Scientist: The target is a HIRAN domain-containing protein from Bacillales.

Target sequence: MTLFYYIASDKKLPTGSFGKKKTIMKLKDALELHPPQANSLPATIELTHLYEQNTEVYETEEDAAGLYISGPLTNQDTSRHFRHPFVYQVDHDGGSFSISKRNQEIRPQSYLLGKKCLTELFTYLNRILESGEDAELFACWAHGIERFEEPRNSKLDLVLDLNIFELGDEFEWQERQYIVVKK

Starting binder: MSEEKKLDAYILYLIFKAVAAQSGDEELFHRIEKIIKEYYKDGGDVEEFKDKLKREVERSNPELVEELEKVLN

Backbone model:
Amino acid sequence: MTLFYYIASDKKLPTGSFGKKKTIMKLKDALELHPPQANSLPATIELTHLYEQNTEVYETEEDAAGLYISGPLTNQDTSRHFRHPFVYQVDHDGGSFSISKRNQEIRPQSYLLGKKCLTELFTYLNRILESGEDAELFACWAHGIERFEEPRNSKLDLVLDLNIFELGDEFEWQERQYIVVKK
Amino acid sequence: MSEEKKLDAYILYLIFKAVAAQSGDEELFHRIEKIIKEYYKDGGDVEEFKDKLKREVERSNPELVEELEKVLN
Repeated sequence: MTLFYYIASDKKLPTGSFGKKKTIMKLKDALELHPPQANSLPATIELTHLYEQNTEVYETEEDAAGLYISGPLTNQDTSRHFRHPFVYQVDHDGGSFSISKRNQEIRPQSYLLGKKCLTELFTYLNRILESGEDAELFACWAHGIERFEEPRNSKLDLVLDLNIFELGDEFEWQERQYIVVKK
Repeated sequence: MSEEKKLDAYILYLIFKAVAAQSGDEELFHRIEKIIKEYYKDGGDVEEFKDKLKREVERSNPELVEELEKVLN
């Protein structure tokens, strides 16, 4: 059971990876920084012919955290949840779409990763929206292959104005929560 | 996931990123990362992992299948 996150828009949106900070280096050099453990799956792989190939290294766990946006979704009726026609799935990489003051104190690394993912989400939204536009956000559980089985919980409805919104240290994109992000 | 498993998963990602260095296919790399995480999260079967990886590469980047097979041996 996985919580899925979605953005709906009146226009096609950029897809792919956002917010990660990578360093390019040769595989040999990367493996010297991170040597495989004995008897691990990586240690079984024949690598000598790859040592001079480039790979992507992240200096910190936060640098590897960000967003992956895929879509638009096809062959699904999204009209019960969204007014906009182009619906994209948003994955958080390495983190979450939740931060709290409590987690800042008791799980500071989890807090930093969540802050990174949320910061990248709102940076993305601010980049794609023009003045007067909005996007719709929704999150829900998926049961098998069925999407959008859970209705909006109207008590959780939220409107965010990007012109005045500050993320802060307390935010959660909740299940069944419908958010309109306007600019 | 334990720190040892996180490191193993990261090393696998580094290796397969090097295998596919010239493709630039972000969607492939995103799916490879998910396959690696699934293997370590679910107490994975090595042959199932190799099969899923080969199928995904063959579907999206068939030109890389030969190099992938050399690596996975």

Colleague: The structures and binding effects here may be plausible, but all are computed rather than measured.

Scientist: What happens in the first round, with K6Y, Y40P and V46I in the binder?

Colleague: Predicted affinity is much lower. The original residues only graze the target, K6 at its E61, and Y40 and V46 around its L41, yet the variant has no reliable placement. Proline may disrupt the binder's second helix, though the three changes can't be separated.

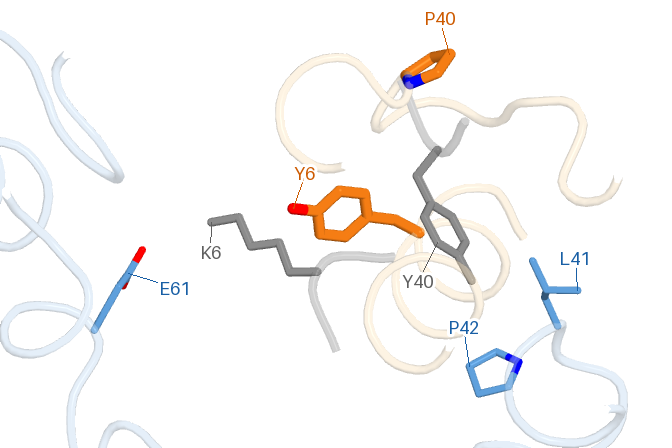
Y40P and K6Y near target L41, P42 and E61, with the variant laid onto the earlier pose, old side chains gray, new ones orange and target residues blue. Throughout, dashed lines are the polar contacts of just the one model drawn; the text counts only contacts that most of the models share.

Scientist: How do Y13F and E27D compare with the starting design?

Colleague: Predicted binding is essentially unchanged. Binder position 13 goes from marginal contact to nothing steady. The shorter D27 hydrogen-bonds to target Y68, including its backbone, but with no net benefit, so neither change is kept.

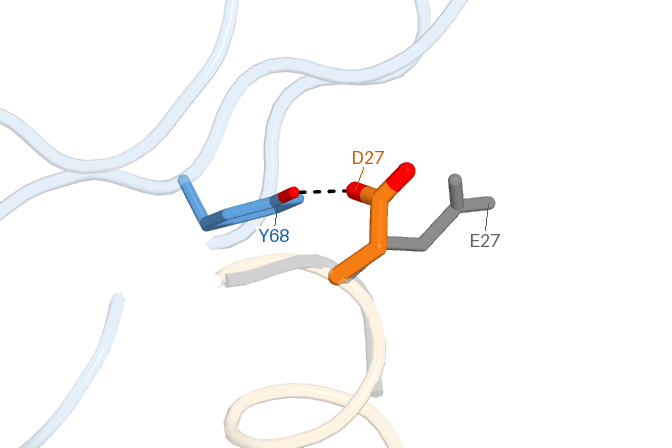
E27D beside target Y68.

Scientist: And F16I, K17Q and Y40F?

Colleague: That is expected to be a far weaker binder, with no dependable pose. Binder F16 and Y40 hardly reach the target, but K17 lies against target E56 and forms a salt bridge with it. Glutamine lacks the charge for that, which may contribute.

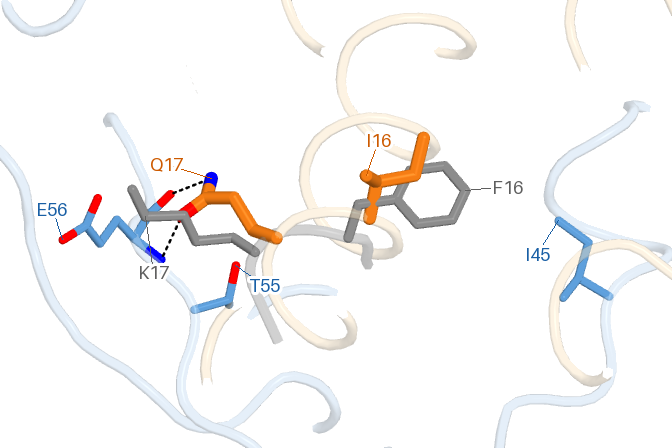
K17Q and F16I with target I45, T55 and E56.

Scientist: What about Y40V with V71I?

Colleague: Predicted binding is sharply reduced. In the binder's fourth helix, I71 keeps valine's contact with target I45 and adds packing on H49 and a backbone hydrogen bond to E46. V40 loses tyrosine's faint contacts. These shifts don't explain the drop; perhaps the tyrosine supports the binder's own fold.

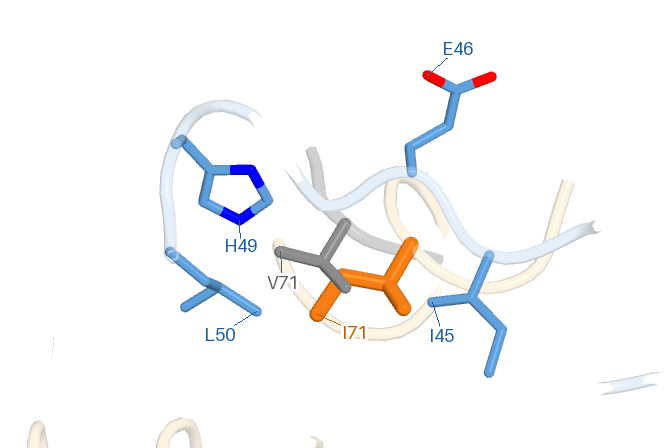
V71I among target I45, E46, H49 and L50.

Scientist: Suppose the changes are I11Q, H30R and E67N.

Colleague: Predicted affinity falls a long way, and the complex becomes uncertain. Binder I11 normally nestles against target H34, P36 and P42, rings that should suit a hydrocarbon better than an amide. Binder H30 hydrogen-bonds to target D91, and binder E67 to target H49, so any of the three could matter.

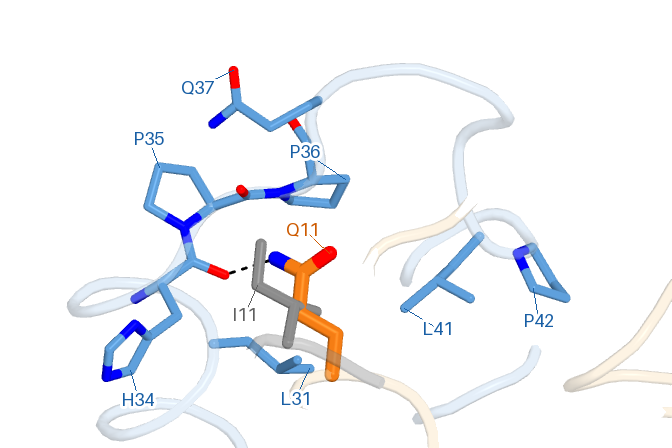
I11Q near target H34, P36 and P42.

Scientist: Where do A18H and H30K leave things?

Colleague: With greatly reduced predicted binding and no trustworthy pose. Binder A18 sits against target L27, where histidine may be too bulky. Binder H30 rests on target Y68 and D91. Lysine could pair with that aspartate, but a flexible chain may be a poor substitute for the ring.

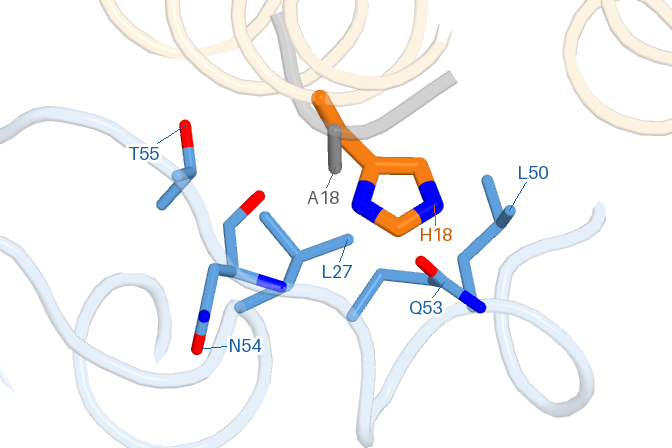
A18H near target L27, Q53 and T55, with the variant laid onto the earlier pose.

Scientist: What comes of L7H, A21N and K70R?

Colleague: This one is expected to be a stronger binder. All three positions start with little or no contact. Now H7 packs against target H34 and Q37 and hydrogen-bonds to the backbone of P35, N21 bonds to the backbone of target N54, and R70 leans on target H49. Binder Q22 and E26 also gain packing. Polar side chains reaching exposed backbone plausibly help, though no single change can take the credit. All three carry forward as the best design so far.

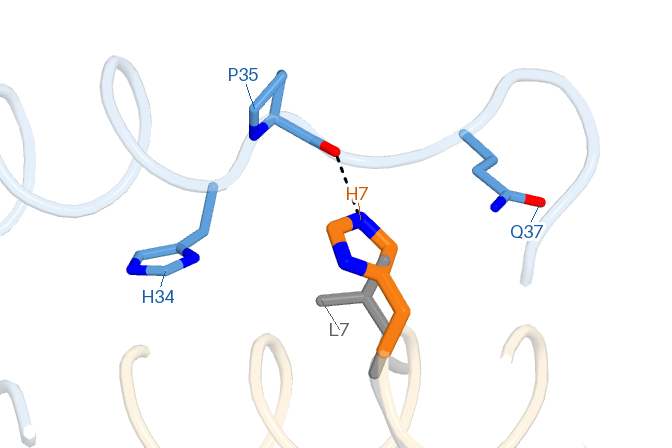
L7H with target H34, P35 and Q37.

Scientist: Building on that, what do H7Q, K17Q and F49L do?

Colleague: Predicted affinity is far lower. Q7 only brushes target P35, losing histidine's packing and hydrogen bond. Q17 hydrogen-bonds to target T55 and E56 but gives up the salt bridge, and binder L49 scarcely reaches target L41, which phenylalanine covers. Binder N21 loses its backbone bond too, so the cost may be shared.

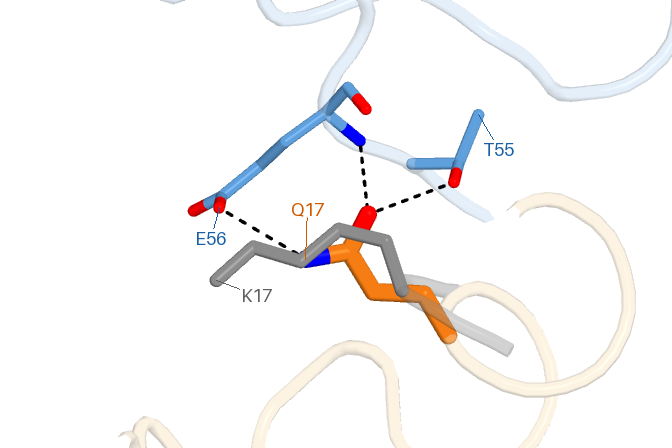
K17Q beside target T55 and E56.

Scientist: How does the pair A18D and E33D fare?

Colleague: Predicted binding is heavily reduced, and no convincing pose emerges. Aspartate at binder position 18 would put a charge against the hydrophobic target L27. Binder E33 forms a salt bridge with target K20, which a shorter acid might struggle to reach.

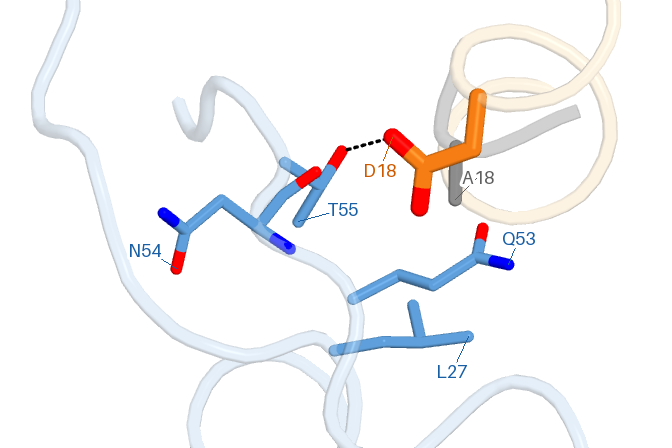
A18D near target L27, Q53, N54 and T55.

Scientist: And K6E with F16Y?

Colleague: A much weaker binder is expected. Position 6 loses its slight contact with target E61, possibly through charge repulsion, and Y16 no longer packs on target I45 as phenylalanine does. Binder L12 and I15 come away from target L41 and I45, and the salt bridge to target K20 disappears, suggesting a wider disturbance.

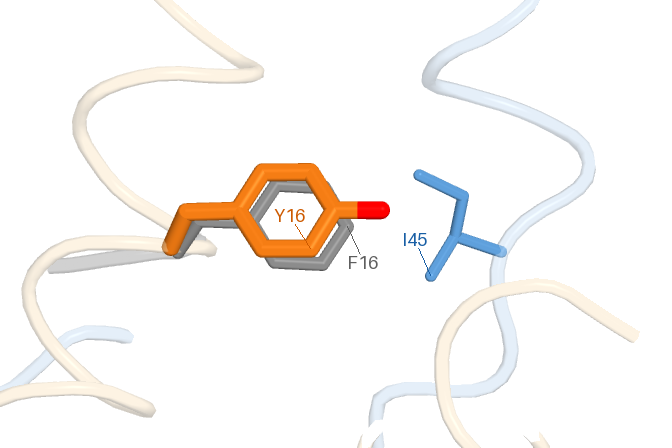
F16Y near target I45.

Scientist: What is the result of L14A and Y40Q?

Colleague: Predicted affinity drops steeply. Binder L14 fills the space among target A30, H34 and V57. Alanine keeps the backbone hydrogen bond to target T55 but none of that packing, probably leaving a gap. Q40 makes no steady contact, and binder Y10 trades its bond to target Y58 for one to H34.

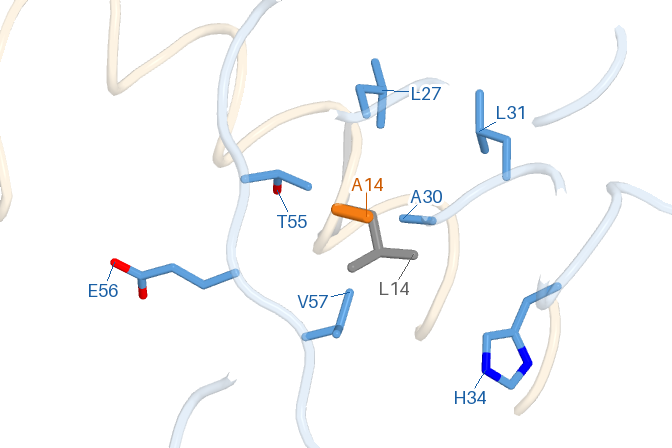
L14A among target A30, H34, T55 and V57.

Scientist: Take E4S, I15E and K17V together.

Colleague: Predicted binding is greatly reduced, with no reliable placement. Binder E4 is peripheral, but I15 packs on target I45 and L47, where a charge would likely be costly to bury. Valine at 17 also cannot form the salt bridge with target E56.

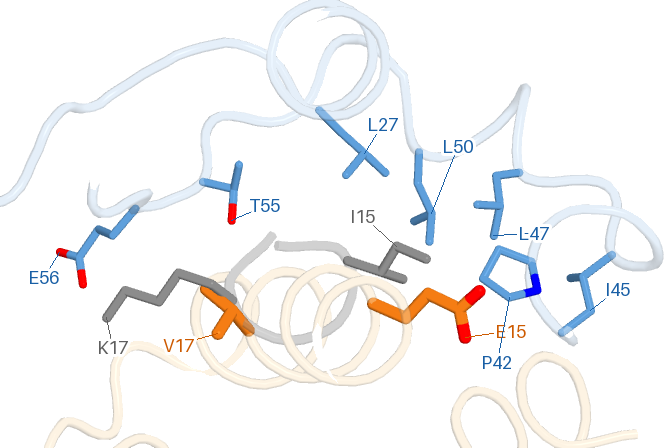
I15E and K17V with target I45, L47, T55 and E56.

Scientist: What if E4S is paired with Y40W?

Colleague: This too is expected to be a far weaker binder. S4 gains a hydrogen bond to target Q37, W40 has no steady contact, and binder F16 leaves target I45. The contacts explain little. Every replacement of Y40 has come with a large predicted loss, although always alongside other changes.

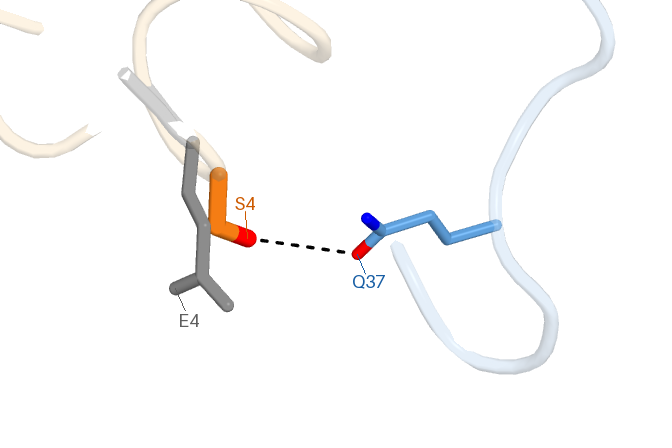
E4S beside target Q37.

Scientist: How about H7F, Y10N and V46I?

Colleague: Predicted affinity is much lower. Binder Y10 packs on target H34 and hydrogen-bonds to the backbone of Y58; the shorter asparagine does neither. F7 cannot make histidine's bond to target P35 and lies on L41 instead, while binder I46 has no steady contact. The first helix seems to sit differently.

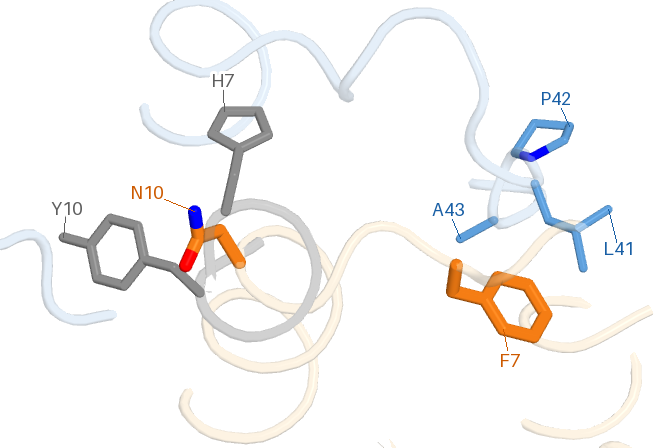
H7F and Y10N with target L41, P42 and A43, with the old binder laid onto the new pose.

Scientist: What follows from K6Y, D8Y and A18Q?

Colleague: A large reduction in predicted binding, and the pose is uncertain. Binder K6 is marginal, but D8 packs against target P42, where tyrosine may not fit. Glutamine is also another larger, polar replacement for A18, consistent with a tight space beside target L27.

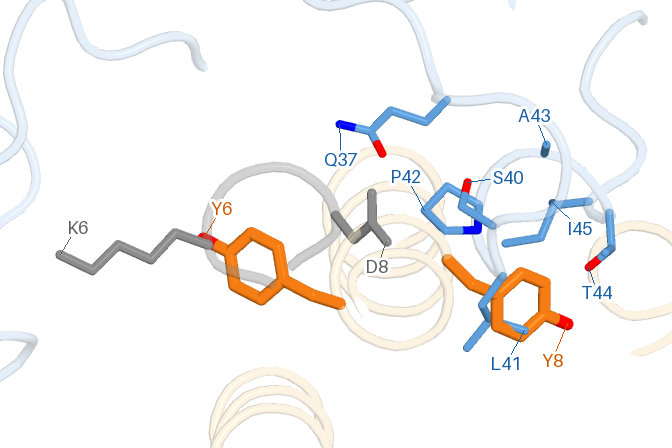
D8Y and K6Y with target S40, L41 and P42, with the variant laid onto the earlier pose.

Scientist: And Y13K with V46E?

Colleague: Predicted affinity is higher, so both join the best design so far. Before and after, binder position 13 only grazes target T55, and 46 only grazes target L41, so their own contacts don't explain it. Elsewhere, binder K17 gains packing on target T55, and A18 and N21 on target Q53, while L12, I15 and F16 each lose a hydrophobic contact. The first helix may settle slightly differently, and those lost contacts appear dispensable.

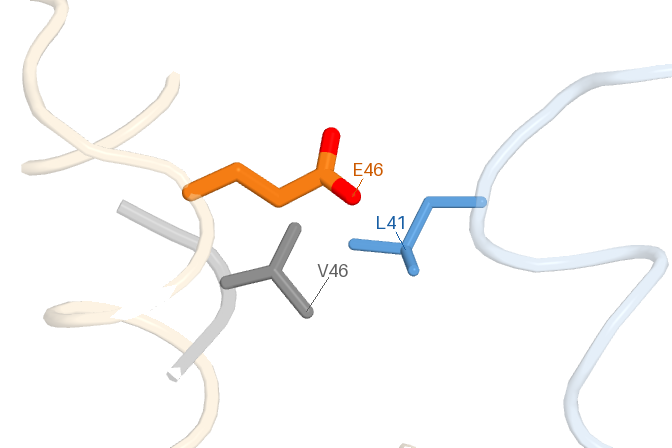
V46E near target L41.

Scientist: From there, what do E27D and E58R give?

Colleague: Predicted binding stays about the same. D27 again hydrogen-bonds to target Y68, which glutamate hardly reaches, and binder position 58 has no steady contact with either side chain. The extra bond brings no evident gain, and neither change is kept.

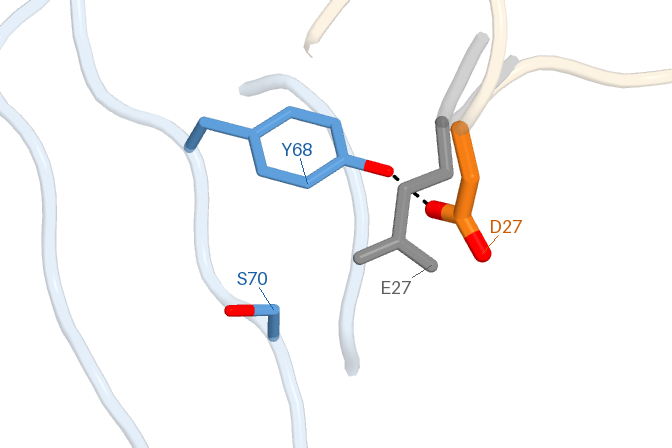
E27D with target Y68 and S70.

Scientist: And E27D combined with F29R?

Colleague: Predicted binding is reduced by a wide margin. D27 bonds to and packs on target Y68. Binder F29 only skims target K20, whereas R29 forms a salt bridge with target E56 but approaches the like-charged target K22. The packing recently gained by binder K17, A18 and N21 disappears. Since E27D appears in two neutral rounds, F29R is the likelier cause.

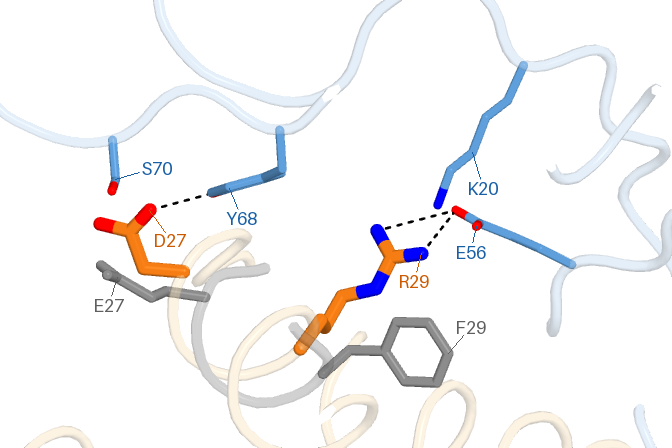
E27D and F29R with target K20, E56, Y68 and S70.

Scientist: Which design is best overall?

Colleague: The one carrying L7H, Y13K, A21N, V46E and K70R. It is expected to be a far stronger binder than the start, and its modelled interface is confident.

Final binder: MSEEKKHDAYILKLIFKAVANQSGDEELFHRIEKIIKEYYKDGGDEEEFKDKLKREVERSNPELVEELERVLN

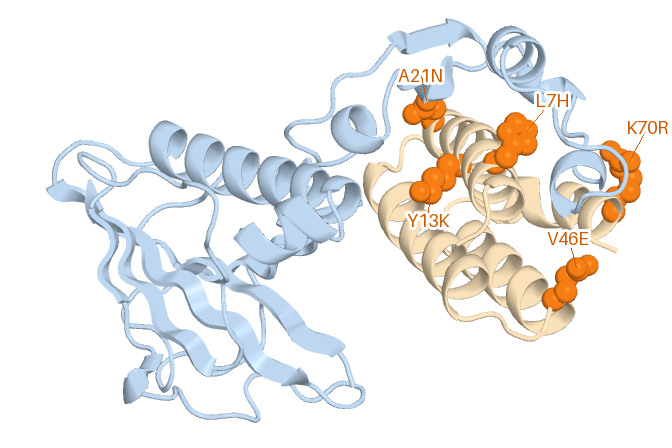
The whole final complex, with the target pale blue, the binder pale orange and side chains that differ from the start as orange spheres.

Scientist: So what does this target want from a binder?

Colleague: The predictions favor a first helix with a hydrophobic face: I11 against target H34, P36 and P42, L14 against A30, H34 and V57, I15 against I45, and a small A18 beside L27. Around that face, they favor side chains that hydrogen-bond to target backbone, with H7 reaching P35, Y10 reaching Y58 and N21 reaching N54, plus a positive K17 opposite target E56.

In the second helix, they favor keeping binder H30 against target Y68 and D91, and the salt bridges from E33 to target K20 and K34 to target D91. Binder F49 covers target L41, and the fourth helix rests on target I45, L47 and H49.

They disfavor polar or charged residues on the hydrophobic face, shrinking L14, enlarging A18, arginine at 29 and replacing Y40, despite its slight contact. Because the changes come in groups, these are inferences, and a new hydrogen bond or salt bridge does not guarantee higher predicted affinity.